The target was an aminoglycoside phosphotransferase domain-containing protein from Sordariomycetes.

Target sequence: MDRIISKEELAQATRLAPPFSSPCLLADGKTVVKDGEGVREAEANAMKLVRQHTSIPVPEVYNVYRDADSGHMCIVMEYIDGEQLDKAWPRLSEEQKDKIVQQLRGYFVELRQIKGSFIGGDEAEFNKALVKAWSTNRENDPFTRLLCKIQVEVMSGHEIVMTHNDFDPRNILVRGSDVVAVLDWEFSGFFPEYWEYCKSHWRPAWDSSWMQEDLVGRVLDPYLKEVAVILNTSYTMW

Starting minibinder: MRRLRRLIERNKKNGEAYLRTLELFIEALKEVIAELEEKVKENPDDEDLKEALKYFEEQLEEIIEIYIEAEERVRRRRRRR

Computed backbone of the complex, before any changes:
Amino acid sequence: MDRIISKEELAQATRLAPPFSSPCLLADGKTVVKDGEGVREAEANAMKLVRQHTSIPVPEVYNVYRDADSGHMCIVMEYIDGEQLDKAWPRLSEEQKDKIVQQLRGYFVELRQIKGSFIGGDEAEFNKALVKAWSTNRENDPFTRLLCKIQVEVMSGHEIVMTHNDFDPRNILVRGSDVVAVLDWEFSGFFPEYWEYCKSHWRPAWDSSWMQEDLVGRVLDPYLKEVAVILNTSYTMW
Amino acid sequence: MRRLRRLIERNKKNGEAYLRTLELFIEALKEVIAELEEKVKENPDDEDLKEALKYFEEQLEEIIEIYIEAEERVRRRRRRR
Repeated sequence: MDRIISKEELAQATRLAPPFSSPCLLADGKTVVKDGEGVREAEANAMKLVRQHTSIPVPEVYNVYRDADSGHMCIVMEYIDGEQLDKAWPRLSEEQKDKIVQQLRGYFVELRQIKGSFIGGDEAEFNKALVKAWSTNRENDPFTRLLCKIQVEVMSGHEIVMTHNDFDPRNILVRGSDVVAVLDWEFSGFFPEYWEYCKSHWRPAWDSSWMQEDLVGRVLDPYLKEVAVILNTSYTMW
Repeated sequence: MRRLRRLIERNKKNGEAYLRTLELFIEALKEVIAELEEKVKENPDDEDLKEALKYFEEQLEEIIEIYIEAEERVRRRRRRR
């Protein structure tokens, strides 16, 4: 329960993701460790919160600690065996795809029921923070001023809800037609209700079979005016 | 300053999925335009709102042109098959 992972155990672990910063499966075949400079305690807290309040299959967090030698956070969690949905999707039947879509749709409905606040505030405070961030060092840019005006005037009437913020089939594990895990909560937090839908359109794999079959639109309720606004902020503002 | 065009052009080779994506963006632009039209009626002296409306109207006109070109390309590929 309060397991501290030794350097020897890490040396024997198997990398599960791209080499830059990735979780490792320990030799016991049951335990995943995320460690390194970019790992945050907030990710573990989000996983615990979502697991406690929803039926979403989030890996159980076994321990969170700061490594004494490196000073970096370490998250010790459950390993869940399954196939990434992006790899499975082209081989699934339409019936299997429909079952997976319905499970994911239900999970994101549950997730959005977790209400919260953006740094103690509402959508108006979220907009104020975005406008401030965009305007920094860009005070004289006409396009930046336009986006700030649009954000304040158009983006209103939304609740602040728990958001995964990285919905992508690579973060979904399946076994047949069953969703067995939703992974990678590192960017999660409390955002306006449109954020999940809009963020999923930022850098889509447009040529993927799952994007061609509109997985995002089948799983998430649409926020069309909001995505029109947000697309103008994609690579150029962030 | 053609940020939407740049984003769209990164994906223009994808045929049927590209058309569906353009249809999504057209519908999205129509929704934001409708809301801005209402806000301009309510605030006729707000020149920033008028500028925002004009910006999205121009984007919609541009994306419709892109859609027409893309639809013709898809129809030509269907005929070759």

All structures and outcomes here were computed, so every judgement of binding is a prediction rather than a measurement.

## Variant 1: E27Y

The predicted effect of E27Y on binding, judged against the starting design, was a reduction. The glutamate in the binder's second helix had rested against target L224, which the tyrosine only grazed. Binder R3 picked up target Y235, but these small shifts did not clearly explain the decline.

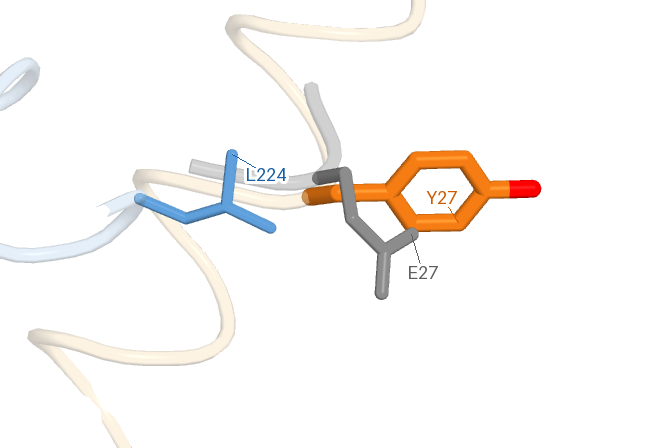
E27Y beside target L224, with the old side chain in gray, the new one in orange and target residues in blue. Only one of the repeated predictions is pictured each time, with dashes for its possible hydrogen bonds; the text counts only contacts that most of the models share.

## Variant 2: N14H

In the N14H variant, the binder's modelled hold on the target was essentially unchanged. This loop asparagine had touched target D207; histidine kept that contact and also reached W206, to no apparent benefit.

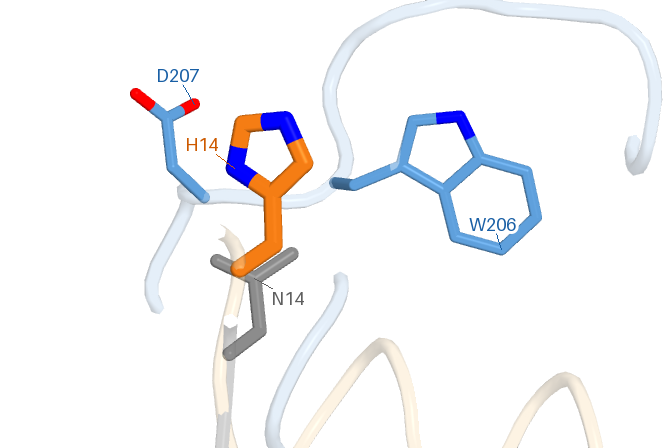
N14H with target W206 and D207.

## Variant 3: E27H

When E27H was introduced into the running best, predicted binding held steady. Like tyrosine, histidine nearly lost target L224 while binder R3 gained target Y235. Similar contacts with a different outcome suggested that losing L224 was not, by itself, what had hurt E27Y.

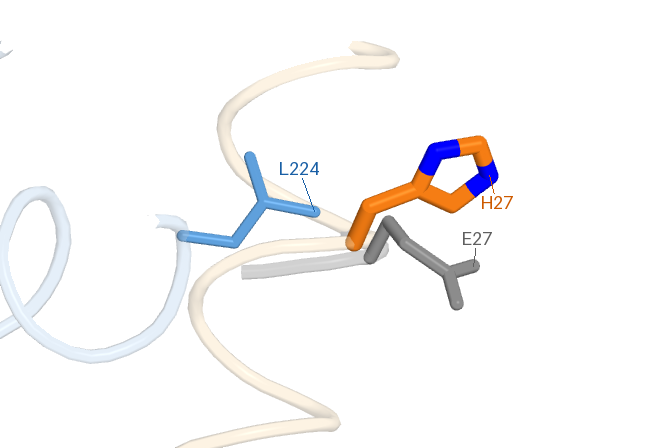
E27H next to target L224.

## Variant 4: Y55Q

The computed effect of Y55Q was a large reduction in binding. The tyrosine, in the binder's third helix, had lain against target F143, L146 and N232 and hydrogen-bonded to N232. With glutamine, the binder could not be placed reliably. Glutamine can hydrogen-bond too, so the missing aromatic surface was the likelier cause.

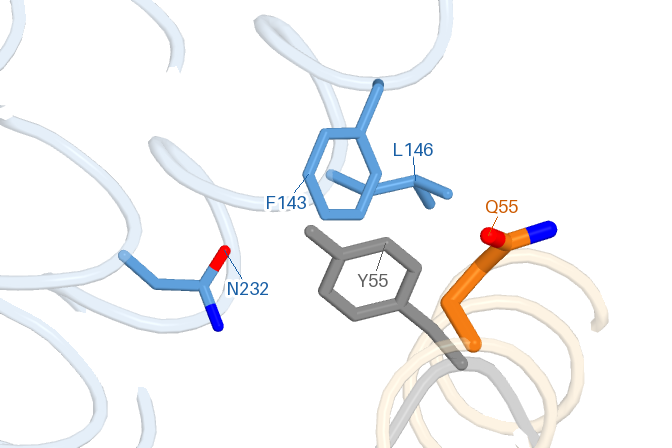
Y55Q with target F143, L146 and N232.

## Variant 5: E27M

With E27M, the binder's predicted grip stayed about the same. Methionine also made little contact with target L224, and binder R20 came away from target D214. A greasier side chain evidently had little to gain here.

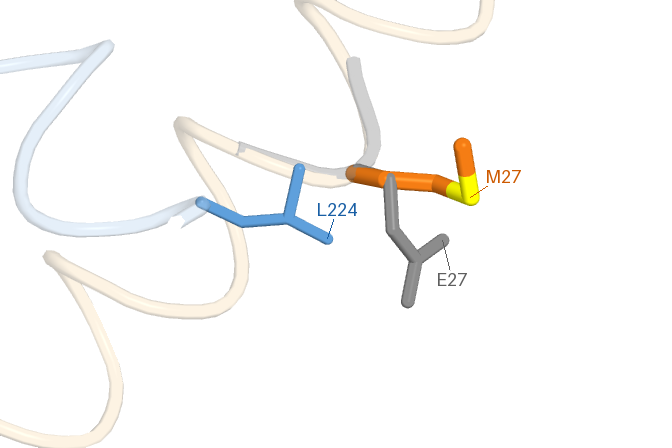
E27M alongside target L224.

## Variant 6: L29R

When L29R was introduced, modelled binding declined. The second-helix leucine had only brushed target A228, and arginine made fuller contact. Binder E51 also gained target L146, but binder F25 lost target L231 and binder V32 lost target V154. Those hydrophobic losses may have outweighed the gains.

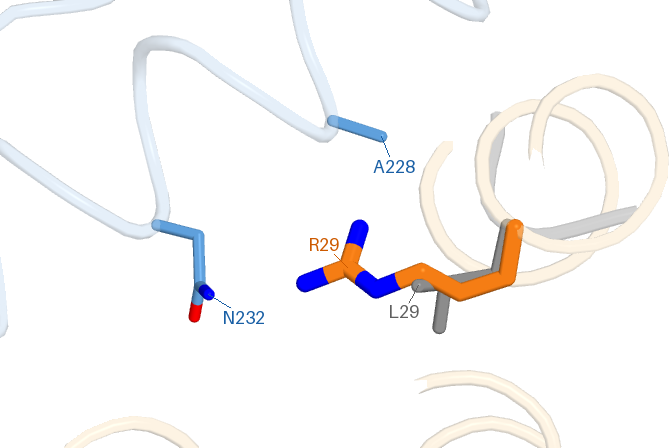
L29R near target A228 and N232.

## Variant 7: D46F

The effect of D46F on predicted binding was a sharp reduction. The aspartate, in the loop before the binder's third helix, had formed a salt bridge with target K149 while sitting near the like-charged E153. Phenylalanine removed both attraction and repulsion, and no dependable complex emerged. The salt bridge probably mattered more, though the ring's bulk could also have interfered.

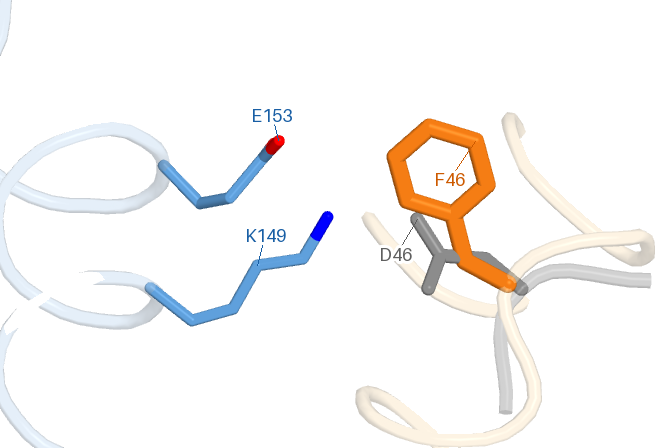
D46F laid onto the earlier design's pose, with target K149 and E153.

## Variant 8: L24K

In the L24K variant, the computed hold on the target was little changed. The second-helix leucine had leaned on target L224; lysine instead hydrogen-bonded to target H201 and formed a salt bridge with D214. Meanwhile, binder R20 lost its contact with D214 and its hydrogen bond to the target's M211 backbone. It looked like an even trade.

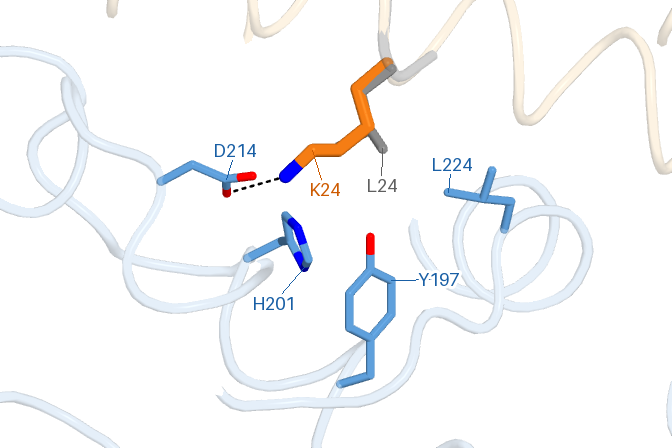
L24K among target H201, D214 and L224.

## Variant 9: Y55W

When Y55W entered the running best, predicted binding declined. Tryptophan still covered target F143, L146 and N232, but lacked tyrosine's hydrogen bond to N232. Binder Q59 lost its own bond to N232 and binder R20 its bond to the target's M211 backbone, although binder R3 gained target Y235. Taken with Y55Q, this suggested that the site favored both a ring and a well-placed hydroxyl.

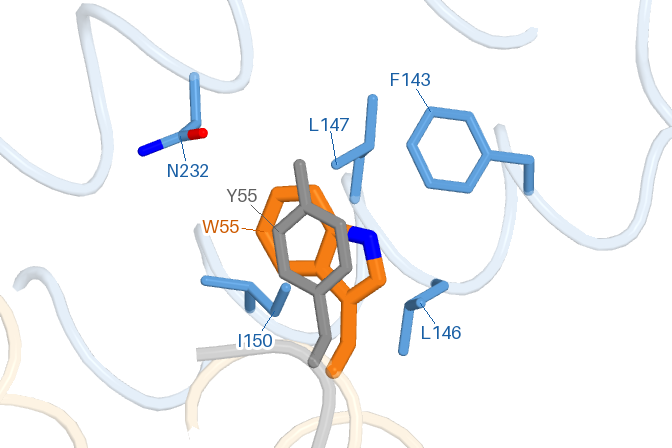
Y55W with target F143, L146 and N232.

## Variant 10: L49Y

The modelled effect of L49Y was a large loss of binding. The leucine, early in the binder's third helix, had nestled against target K149 and E153, whose side chains offer nonpolar stems beneath their charges. Tyrosine left the binder's position uncertain, perhaps because a longer, rigid side chain did not fit there.

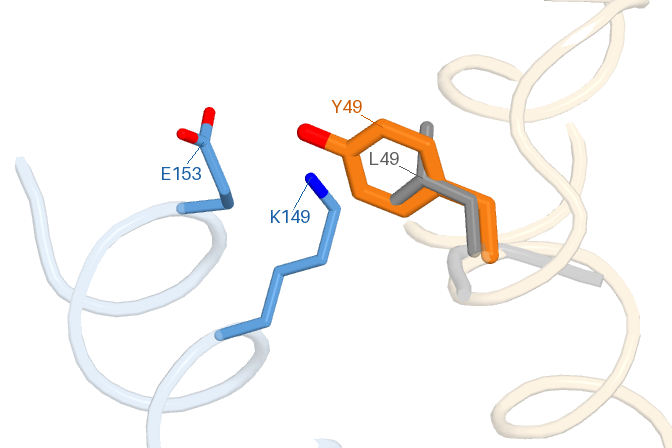
L49Y beside target K149 and E153.

## Variant 11: V32I

In the V32I variant, the binder's predicted hold was much stronger, and this became the running best. The second-helix valine had contacted target V154, K225 and A228. Isoleucine, one carbon larger, kept V154 and K225 but left A228, and the binder shifted on the target.

In the first helix, binder R3 now hydrogen-bonded to the target's W202 backbone, binder L4 met target A228, and binder R6 met target W206. In exchange, binder N11 left target W206, binder A17 left target Q212, and binder R20 lost its bond to the target's M211 backbone. The benefit probably came from this reseating more than from the isoleucine's own contacts.

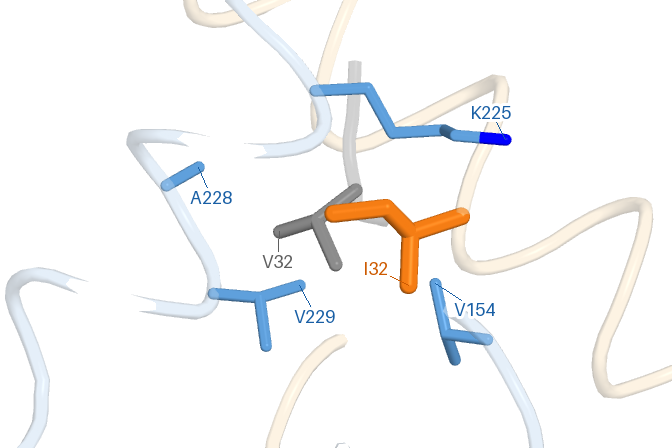
V32I with target V154, K225, A228 and V229.

## Variant 12: L7E

When L7E was added to the new running best, computed binding fell steeply. This first-helix leucine had sat among target H201, W206, V227 and L231. With glutamate, no trustworthy arrangement was found, plausibly because burying a charge in such a largely nonpolar pocket is costly.

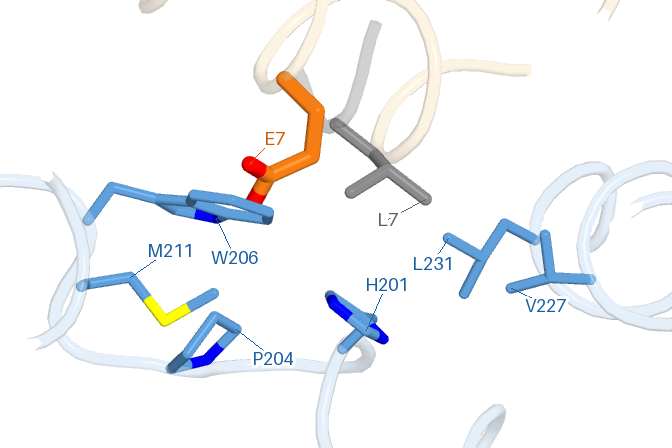
L7E laid onto the earlier design's pose, with target H201, W206, V227 and L231.

## Variant 13: R10Y

The predicted effect of R10Y was a reduction in binding. The first-helix arginine had lain along target W206 and formed a salt bridge with D214. Tyrosine kept the W206 contact but offered D214 only a neutral hydrogen bond, so the positive charge seemed to count.

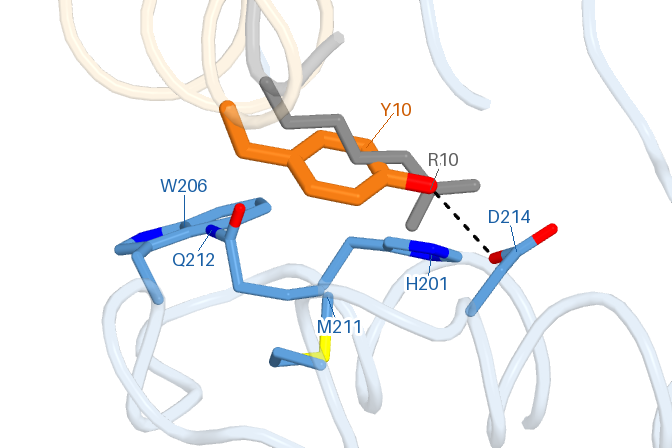
R10Y with target W206 and D214.

## Variant 14: L29Y

With L29Y, the modelled hold on the target was stronger, and the edit joined V32I in the running best. Tyrosine settled against target A228, which leucine had scarcely reached. Arginine had reached it too, before V32I, but with hydrophobic losses elsewhere. Covering A228 without such losses probably explained the gain, though the different backgrounds limited the comparison.

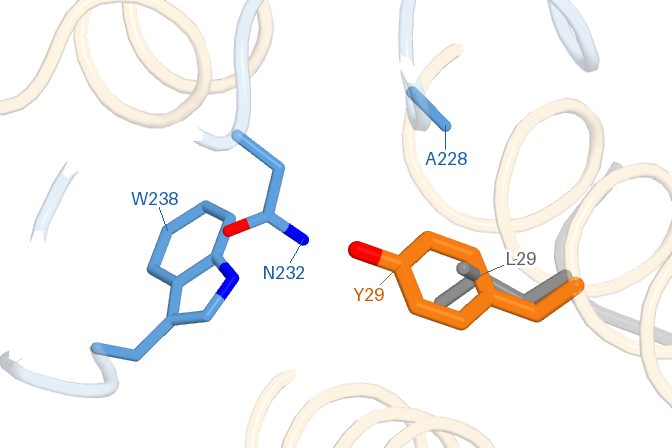
L29Y near target A228, N232 and W238.

## Variant 15: A28S

When A28S was introduced, predicted binding declined. The second-helix alanine had touched target L224; serine kept that contact, hydrogen-bonded to the L224 backbone and also met target V227 and A228. However, the binder moved. Its N11, N14 and A17 regained their starting partners, target W206, D207 and Q212 respectively. Binder R3 lost its contact and hydrogen bond with target W202, while escaping the like-charged R203. The hydroxyl seemed to have partly undone the reseating seen with V32I.

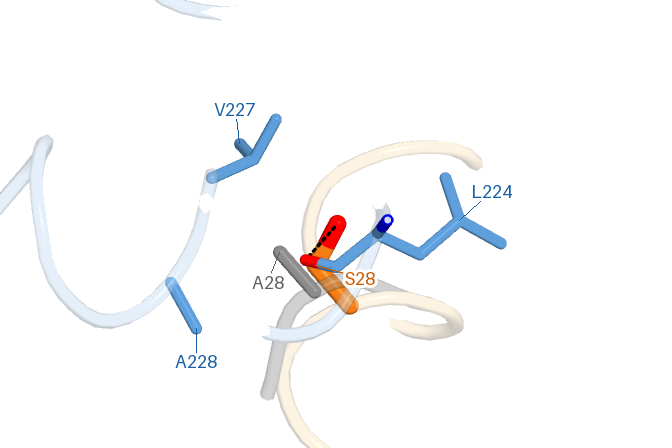
A28S with target L224, V227 and A228, the old binder laid onto the new pose.

## Variant 16: K39R

The computed effect of K39R was weaker binding. The lysine, late in the binder's second helix, had formed a salt bridge with target E153. Arginine instead hydrogen-bonded to the E153 backbone and touched target V154, while binder R6 lost its salt bridge with target D207. The lost charge pairs were the likely cost.

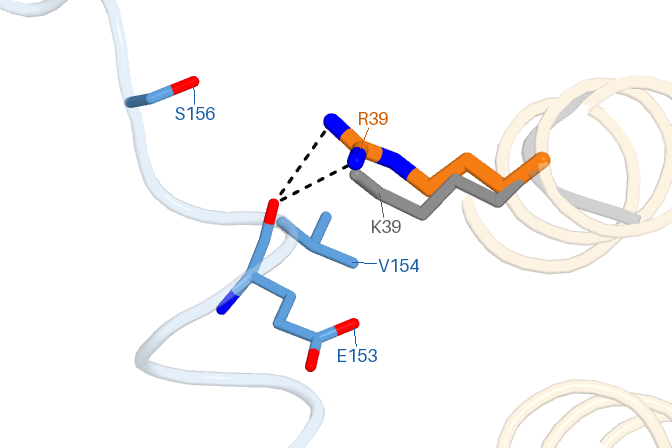
K39R with target E153 and V154, the old binder laid onto the new pose.

## The final design and the target's preferences

The best design overall was L29Y/V32I, predicted to bind far better than the start and with a confidently modelled interface.

Final sequence: MRRLRRLIERNKKNGEAYLRTLELFIEAYKEIIAELEEKVKENPDDEDLKEALKYFEEQLEEIIEIYIEAEERVRRRRRRR

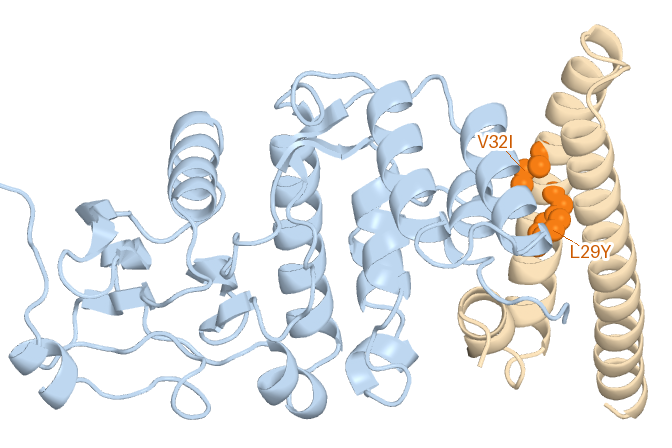
The whole final complex, with the target in pale blue, the binder in pale orange and the side chains that differ from the start as orange spheres.

The predictions favored close-fitting, largely nonpolar side chains across the target's helices. On the binder, that meant leucine at 7 in the pocket by target W206 and L231, and isoleucine at 32 against target V154, K225 and V229. They also preferred tyrosine at 29 over target A228, alanine at 28 against target L224, and leucine at 49 against target K149 and E153. Binder Y55 appeared to need both its ring, for target F143 and L146, and its hydroxyl, for N232.

Around these contacts, the models favored keeping the salt bridges from binder R10 to target D214, binder K39 to target E153, and binder D46 to target K149. Binder positions 14, 24 and 27 were more forgiving in the starting pose, apart from tyrosine at 27. The predictions argued against charge at binder positions 7 and 29, a ring at 46 or 49, and new hydrogen bonds bought at the expense of a salt bridge or the first helix's seating.